The target is a ribbon-helix-helix protein of the CopG family from a Nitrososphaerales archaeon. Its binding site lies mostly on strands, where aromatic side chains sit among polar and charged ones. All structures and binding effects described here come from modelling, and none is an experimental finding.

The target sequence is MVKKFISISLPKDIVDRIDMIIKAGTLGYDSRPEFIKESVRKRLSELGHESGQTVRPFRIWDVTVDRVTIFDEMINRWVNIFIKEGVMTCELDRSEDCVHTKFVVEIPEVIAQFKRMGWKLPR

The starting design, a 75-residue helical minibinder, is SMIEEEMMRAFEEMKREVEGAKNLEEAEEVEEIIQRKFRRMSRRIKDRRDFSLLVEVFNELFDAIQEQMARLRNQ

Computed backbone of the complex, before any changes:
């Protein structure tokens, strides 16, 4: 599968500081993309959200028959996902398909509920 | 409604506690109280619109305590 890339913009003062580190050579990074990618990966690892398992900065808060509440540590918000007739809707993202719903479909209690009700798991 | 009035009372009470926290230790205690109140009220609410309001109210409280903690770190 071809990886998708997105562009982001960073404040100039932050990028200037990254450039100083690259120029100094003390950490062995050769480019802005390399430094940024590794820094984000390391931060995700510190938060328990690097690969091996789908680990995201989400905590399960509550699971009921018609909703799941999680806490998104990346944005410091409780996020509610409504479940109606096998369809999950993230209230925050106003979407049936987002990082939050992808996390929720992996929760064993949710999987068991969908199985009991005869609903197909989204994706 | 009665649950909306309870939400507003909890909001005002916790807002005062946030503003009254004078150091990080006190602010962390307030954060814990906010979380416990959210959990207790969550268990009592069945109406979806009321639950959406609860989440909005408590996210605003969480934002407030995070801002207070940031201020206290800069002292």
């Amino acid at each position: 599968m071809v990886k998708k890339f997105i562009s982001i913009s960073l404040p100039k003062d932050i990028v200037d500081r990254i450039d100083m580190i690259i120029k100094a050579g003390t950490l062995g990074y050769d480019s802005r993309p390399e430094f940024i990618k590794e820094s984000v990966r390391k931060r995700l690892s510190e938060l328990g959200h690097e690969s091996g398992q789908t680990v995201r900065p989400f905590r399960i808060w509550d699971v009921t028959v018609d909703r799941v509440t999680i806490f998104d540590e990346m944005i410091n918000r409780w996020v509610n996902i409504f479940i109606k007739e096998g369809v999950m809707t993230c209230e925050l993202d106003r979407s049936e398909d987002c990082v939050h719903t992808k996390f929720v479909v992996e929760i064993p209690e949710v999987i068991a509920q969908f199985k009991r009700m005869g609903w197909k798991l989204p994706r | 409604s009665m649950i909306e009035e309870e939400m507003m009372r909890a909001f005002e009470e916790m807002k005062r506690e946030v503003e009254g926290a004078k150091n990080l230790e006190e602010a962390e205690e307030v954060e814990e109280i906010i979380q416990r109140k959210f959990r207790r009220m969550s268990r009592r609410i069945k109406d979806r619109r009321d639950f959406s309001l609860l989440v909005e109210v408590f996210n605003e409280l969480f934002d407030a305590i995070q801002e207070q903690m940031a201020r206290l770190r800069n002292q």

The binder's second helix lies against the target's Trp61, Arg67, Thr69 and Trp78. Its third helix also meets Trp78 and reaches the target's Phe71, Asn76, Arg77, Asn80, Phe82 and Glu91. Each round mutates the best binder so far, called the reference, which at first is the starting design.

What happens when the binder's serine 52 goes to phenylalanine and phenylalanine 58 to tyrosine? Predicted affinity decreases sharply. In the reference, Ser52 hydrogen bonds to the target's Glu91, which phenylalanine cannot do, and Phe58 rests on the target's Trp78. The variant has no reliable bound structure, so its contacts are unknown.

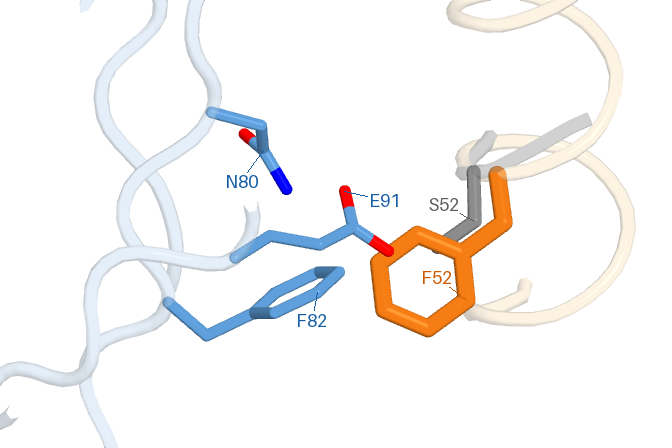
Serine 52 to phenylalanine, overlaid on the reference pose near Phe82 and Glu91, with the old side chain gray, the new one orange and target residues blue. The close-ups each come from a single predicted structure, whose polar contacts are dashed; only those that persist from model to model count as bonds in the text.

How does the binder fare with isoleucine 45 to valine and valine 55 to alanine? The pair is predicted to be strongly deleterious. Ile45, in a loop, only grazes the target's Arg67, while Val55 sits against the target's Trp78. Alanine may leave that ring poorly covered, but no dependable pose emerges to show it.

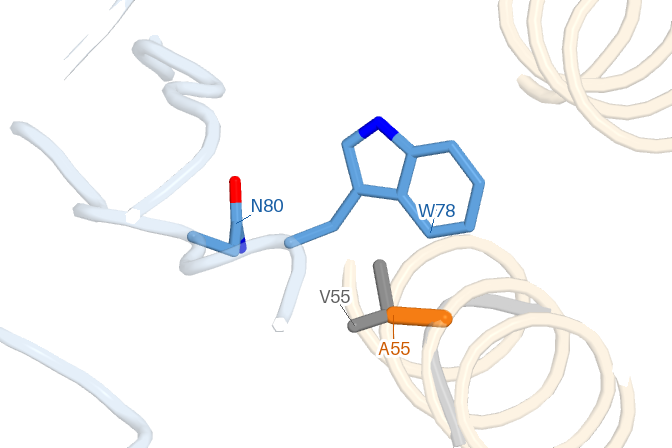
Valine 55 to alanine, overlaid on the reference pose by the target's Trp78 and Asn80.

What about serine 42 to leucine with phenylalanine 62 to leucine? Predicted affinity increases, and this becomes the reference. Ser42 made a backbone hydrogen bond to the target's Arg67, whereas Leu42 packs against its Asp62 and Thr69, plausibly filling space that serine left open. The binder's Leu62 keeps the old ring's contacts with Phe71 and Trp78 but lets go of Asn76. The binder's Phe51 also shifts, trading packing on Asn80 for a backbone hydrogen bond and reaching Phe82. Neither leucine can be credited alone.

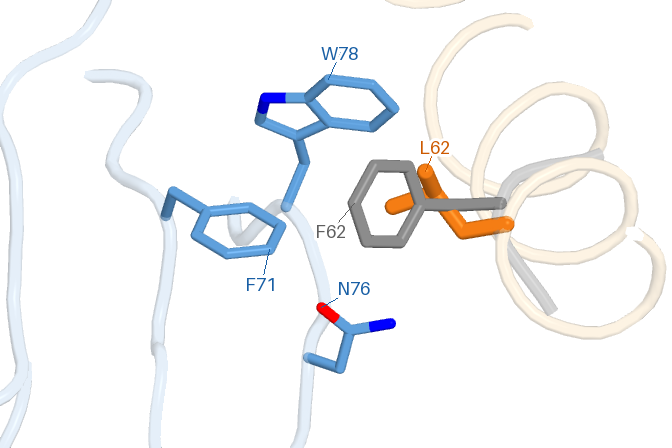
Phenylalanine 62 to leucine, with the target's Phe71, Asn76 and Trp78.

What follows from phenylalanine 38 to tyrosine and aspartate 63 to glutamate? A large decrease in predicted affinity follows, with no trustworthy pose. Phe38 nestles among the target's Trp61, Thr69 and Trp78, and Asp63 forms a salt bridge with its Arg77. An added hydroxyl could crowd the first site, or a longer acid could misalign the second.

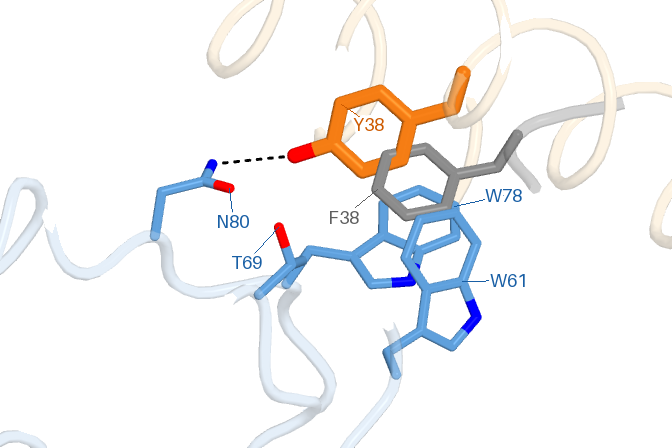
Phenylalanine 38 to tyrosine, among the target's Trp61, Thr69, Trp78 and Asn80.

How do phenylalanine 58 to tyrosine and leucine 62 to glutamine compare? They are predicted to be highly deleterious, and the model cannot place the binder with confidence. Both original residues touch the target's Trp78, and Leu62 also meets its Phe71. Polar groups may be costly to bury against these rings.

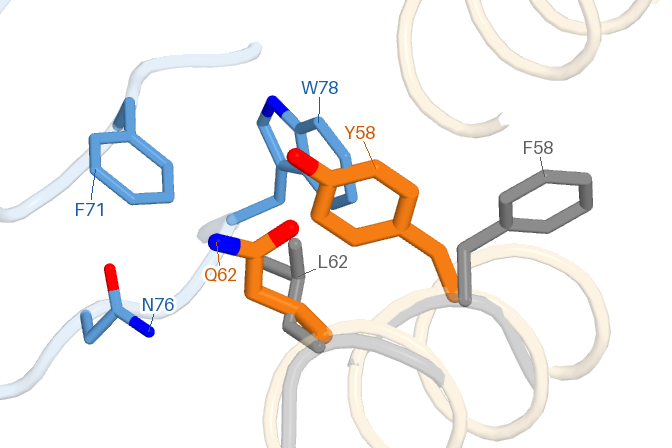
Leucine 62 to glutamine and phenylalanine 58 to tyrosine, overlaid on the reference pose by the target's Phe71 and Trp78.

What is the effect of arginine 48 to phenylalanine and phenylalanine 58 to methionine? Predicted affinity decreases. Arg48 lay against the target's Phe82, which the new ring hardly reaches. Met58 touches both target tryptophans, Trp61 and Trp78, and a few contacts appear elsewhere, but the binder's Phe38 loses all three of its partners. That loss may outweigh the gains.

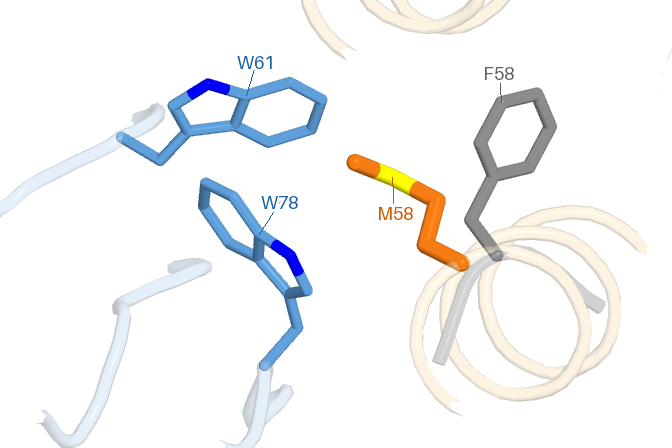
Phenylalanine 58 to methionine by the target's Trp61 and Trp78, with the old binder overlaid on the new pose.

Where do arginine 39 to isoleucine and serine 52 to tyrosine lead? Predicted affinity decreases steeply, and no credible complex results. Arg39 packs against the target's Trp61 and hydrogen bonds to its backbone, a bond isoleucine's side chain cannot make. Tyrosine keeps a hydroxyl but holds it much farther out than serine, perhaps too far to suit the target's Glu91.

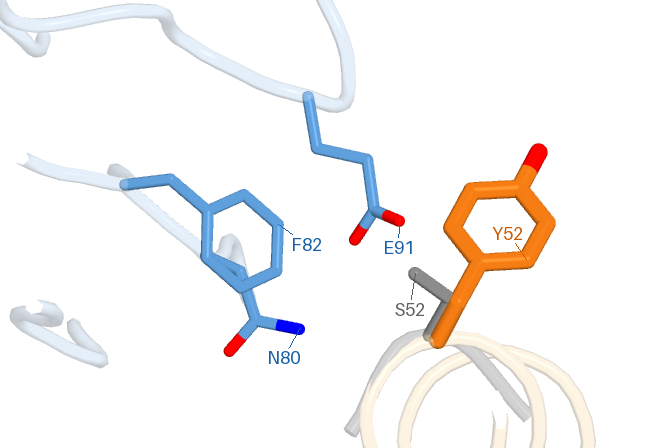
Serine 52 to tyrosine, overlaid on the reference pose near the target's Phe82 and Glu91.

And phenylalanine 38 to threonine with leucine 62 to serine? This combination is predicted to be very deleterious. Of the ring's three target partners, Thr38 keeps only Trp78. Ser62 leaves Trp78 and just brushes the target's Phe71 and Asn76, while the binder's Arg39 loses its hydrogen bond. These small polar side chains probably bury too little of the aromatic surface.

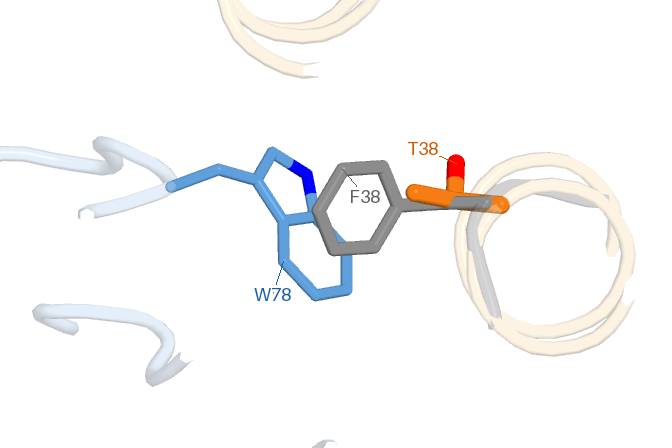
Phenylalanine 38 to threonine by the target's Trp78, with the old binder overlaid on the new pose.

What do phenylalanine 51 to tyrosine and asparagine 59 to threonine bring? They bring a large decrease in predicted affinity and leave the pose uncertain. Phe51 lies against the target's Arg67 and Phe82. Asn59 packs on the target's Arg77 and hydrogen bonds to the backbone of Trp78, which the shorter threonine may not reach.

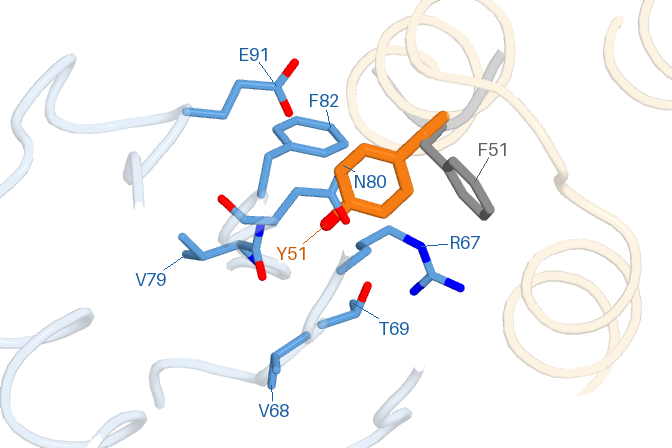
Phenylalanine 51 to tyrosine, overlaid on the reference pose near the target's Arg67, Asn80 and Phe82.

How does the design respond to phenylalanine 58 to valine and asparagine 59 to valine? Predicted affinity again decreases greatly, with no convincing bound arrangement. Valine offers the target's Trp78 less surface than Phe58 does and cannot replace the hydrogen bond from Asn59. Branching close to the backbone also makes valine a mediocre helix former.

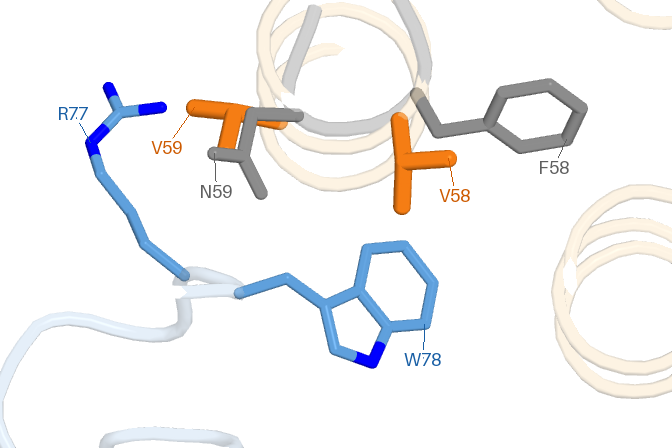
Asparagine 59 to valine and phenylalanine 58 to valine, overlaid on the reference pose by the target's Arg77 and Trp78.

What comes of leucine 42 to lysine and phenylalanine 51 to tryptophan? The result is predicted to be severely deleterious. Trp51 preserves the old ring's contacts, but Lys42 abandons the target's Asp62 and Thr69 for Trp61. The binder's Phe38 loses Thr69 too, and Arg39 loses its hydrogen bond, suggesting that the second helix sits less well.

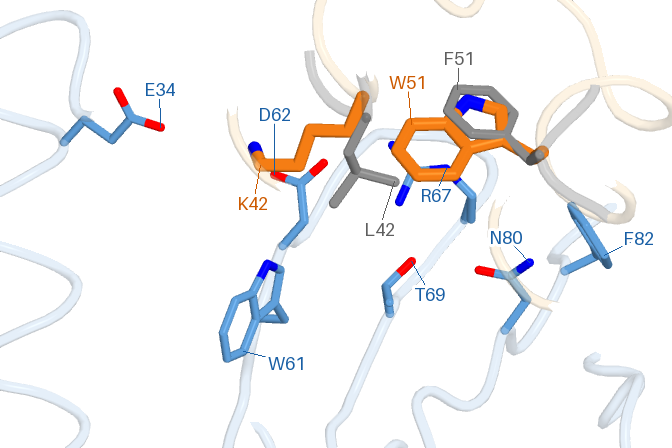
Phenylalanine 51 to tryptophan and leucine 42 to lysine near the target's Trp61, Arg67 and Phe82, with the old binder overlaid on the new pose.

What if serine 52 goes to lysine and leucine 62 to isoleucine? Predicted affinity decreases markedly. Despite its opposite charge, Lys52 merely leans on the target's Glu91, where serine made a hydrogen bond. Ile62 keeps the target's Trp78 but exchanges Phe71 for Asn76. Shape may matter here beyond charge or hydrophobicity.

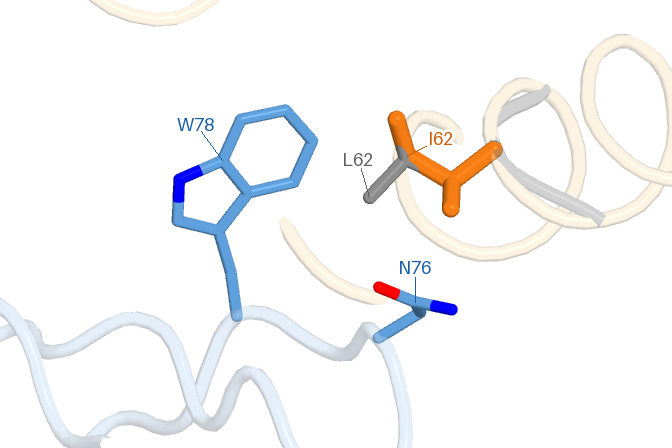
Leucine 62 to isoleucine by the target's Asn76 and Trp78, with the old binder overlaid on the new pose.

How about arginine 39 to leucine and valine 55 to isoleucine? These are predicted to be strongly deleterious. Leu39 still touches the target's Trp61 but makes no hydrogen bond. Ile55 extends from Trp78 to the target's Asn80, and the binder's Phe51 loses its backbone bond to that residue. A new salt bridge from the binder's Arg43 to the target's Asp62 apparently does not compensate.

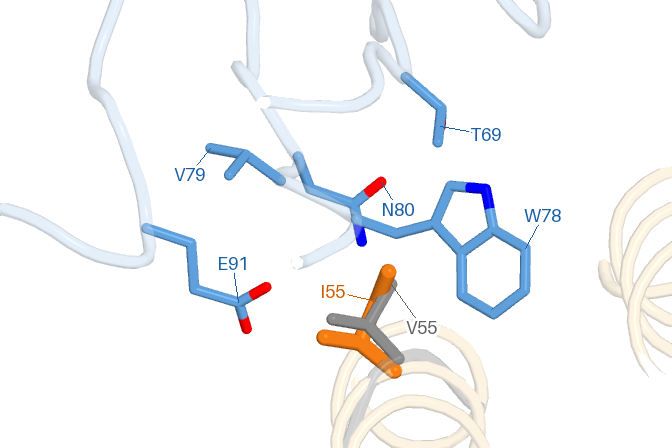
Valine 55 to isoleucine, near the target's Thr69, Trp78 and Asn80.

What results from phenylalanine 38 to tryptophan with arginine 48 to phenylalanine? Predicted affinity decreases by a wide margin, and the binder finds no well-defined position. The space that Phe38 fills between the target's Trp61 and Trp78 may be too tight for a double ring, though replacing Arg48 beside the target's Phe82 could also contribute.

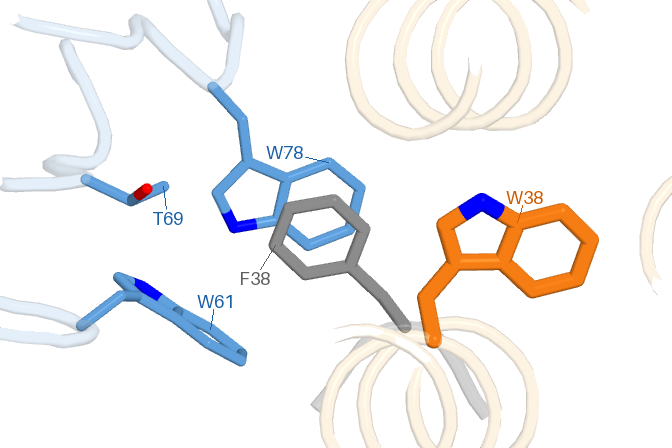
Phenylalanine 38 to tryptophan, overlaid on the reference pose among the target's Trp61, Thr69 and Trp78.

How do leucine 42 to histidine and arginine 48 to methionine fare? They are predicted to be highly deleterious. His42 gains the target's Trp61 and a hydrogen bond to Arg67, and Met48 adds the target's Asp66 to Phe82. However, the binder's residues 38 and 42 both lose Thr69, and Arg39 loses its bond to Trp61. This echoes the lysine round, hinting that leucine seats the helix better.

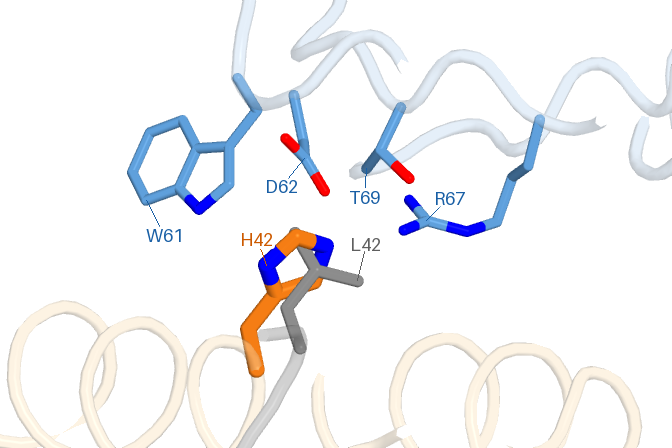
Leucine 42 to histidine, with the target's Trp61, Asp62, Arg67 and Thr69.

What happens with arginine 39 to isoleucine and arginine 48 to leucine? There is a large decrease in predicted affinity. The new side chains still pack against the target's Trp61 and Phe82, respectively, and the only contact lost is the hydrogen bond from position 39. Two positive charges also go, so that bond may not be the whole explanation.

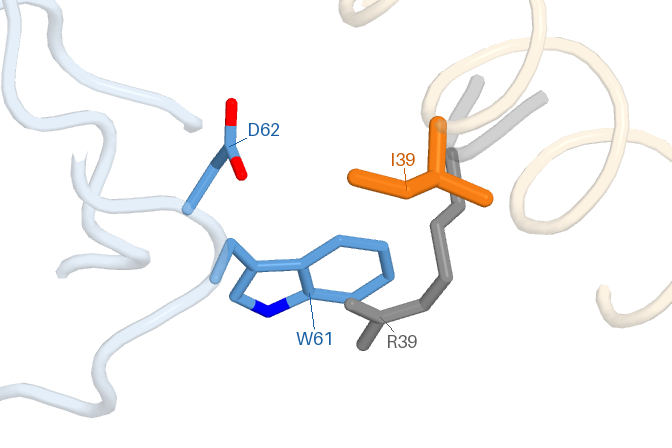
Arginine 39 to isoleucine, by the target's Trp61 and Asp62.

What about phenylalanine 51 to isoleucine and alanine 64 to leucine? The pair is predicted to be beneficial and is carried forward as the reference. Ile51 keeps the target's Arg67 but gives up Phe82 and the backbone bond to Asn80. Position 64 makes no lasting contact with the target before or after. The contacts do not explain this gain.

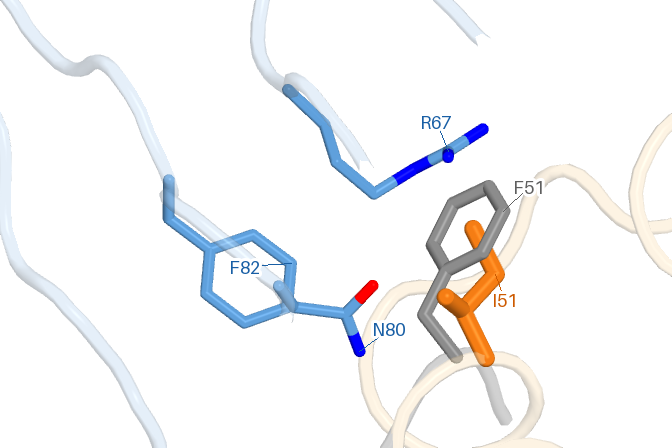
Phenylalanine 51 to isoleucine, with the target's Arg67, Asn80 and Phe82.

What is the effect of arginine 39 to serine and valine 55 to threonine? Predicted affinity increases, and both mutations are kept. Ser39 gives up arginine's packing but still hydrogen bonds to the target's Trp61, unlike isoleucine or leucine. Thr55, about the size of valine, stays against the target's Trp78 and adds a hydrogen bond to Asn80. The binder's Ile51 now reaches Phe82 as well. Well-placed hydroxyls are a plausible reason, though neither mutation is tested alone.

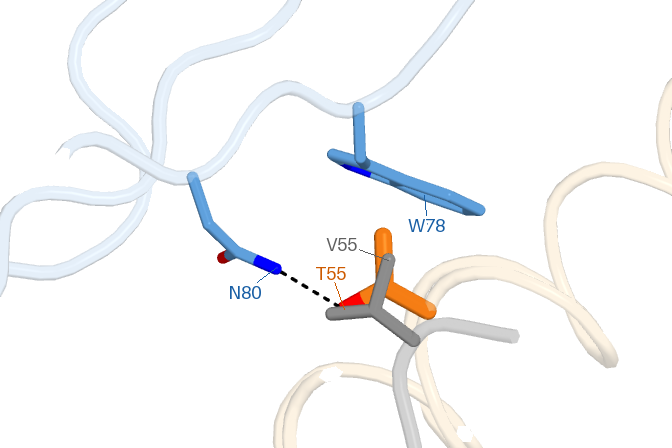
Valine 55 to threonine, with the target's Trp78 and Asn80.

This design is the best overall, with a confidently modelled interface and a large increase in predicted affinity over the start. It carries Ser39, Leu42, Ile51, Thr55, Leu62 and Leu64.

Its sequence is SMIEEEMMRAFEEMKREVEGAKNLEEAEEVEEIIQRKFSRMLRRIKDRRDISLLTEVFNELLDLIQEQMARLRNQ

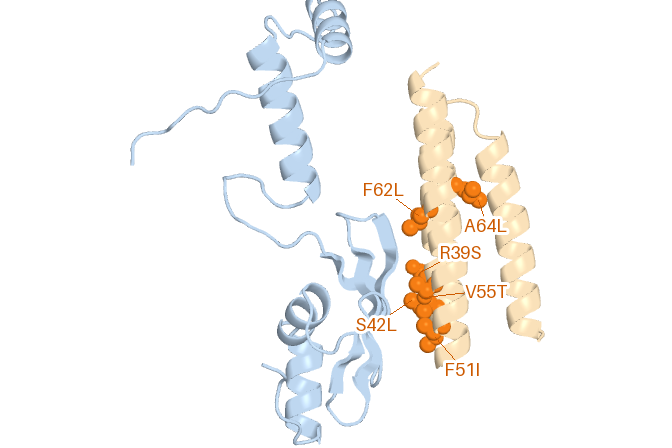
The final complex, with the target pale blue, the binder pale orange and side chains that differ from the start as orange spheres.

Because mutations come in pairs, preferences at single positions remain inferences. The predictions favor a binder that surrounds the target's Trp78 with phenylalanines at 38 and 58 and leucine at 62, which also covers the target's Phe71. They favor leucine at binder position 42 against Asp62, Arg67 and Thr69, and isoleucine at 51 between Arg67 and Phe82, with Arg48 retained nearby.

Around this core, the models favor compact polar side chains on the binder: Ser39 for the target's Trp61, Ser52 for Glu91, Thr55 for Asn80, Asn59 for the Trp78 backbone and Asp63 for Arg77. They argue against resizing or adding polarity to the two phenylalanines, placing polar residues at 42 or 62, putting bulky ones at 52, and trading the hydrogen bonds at 39 or 59 for hydrophobic packing alone.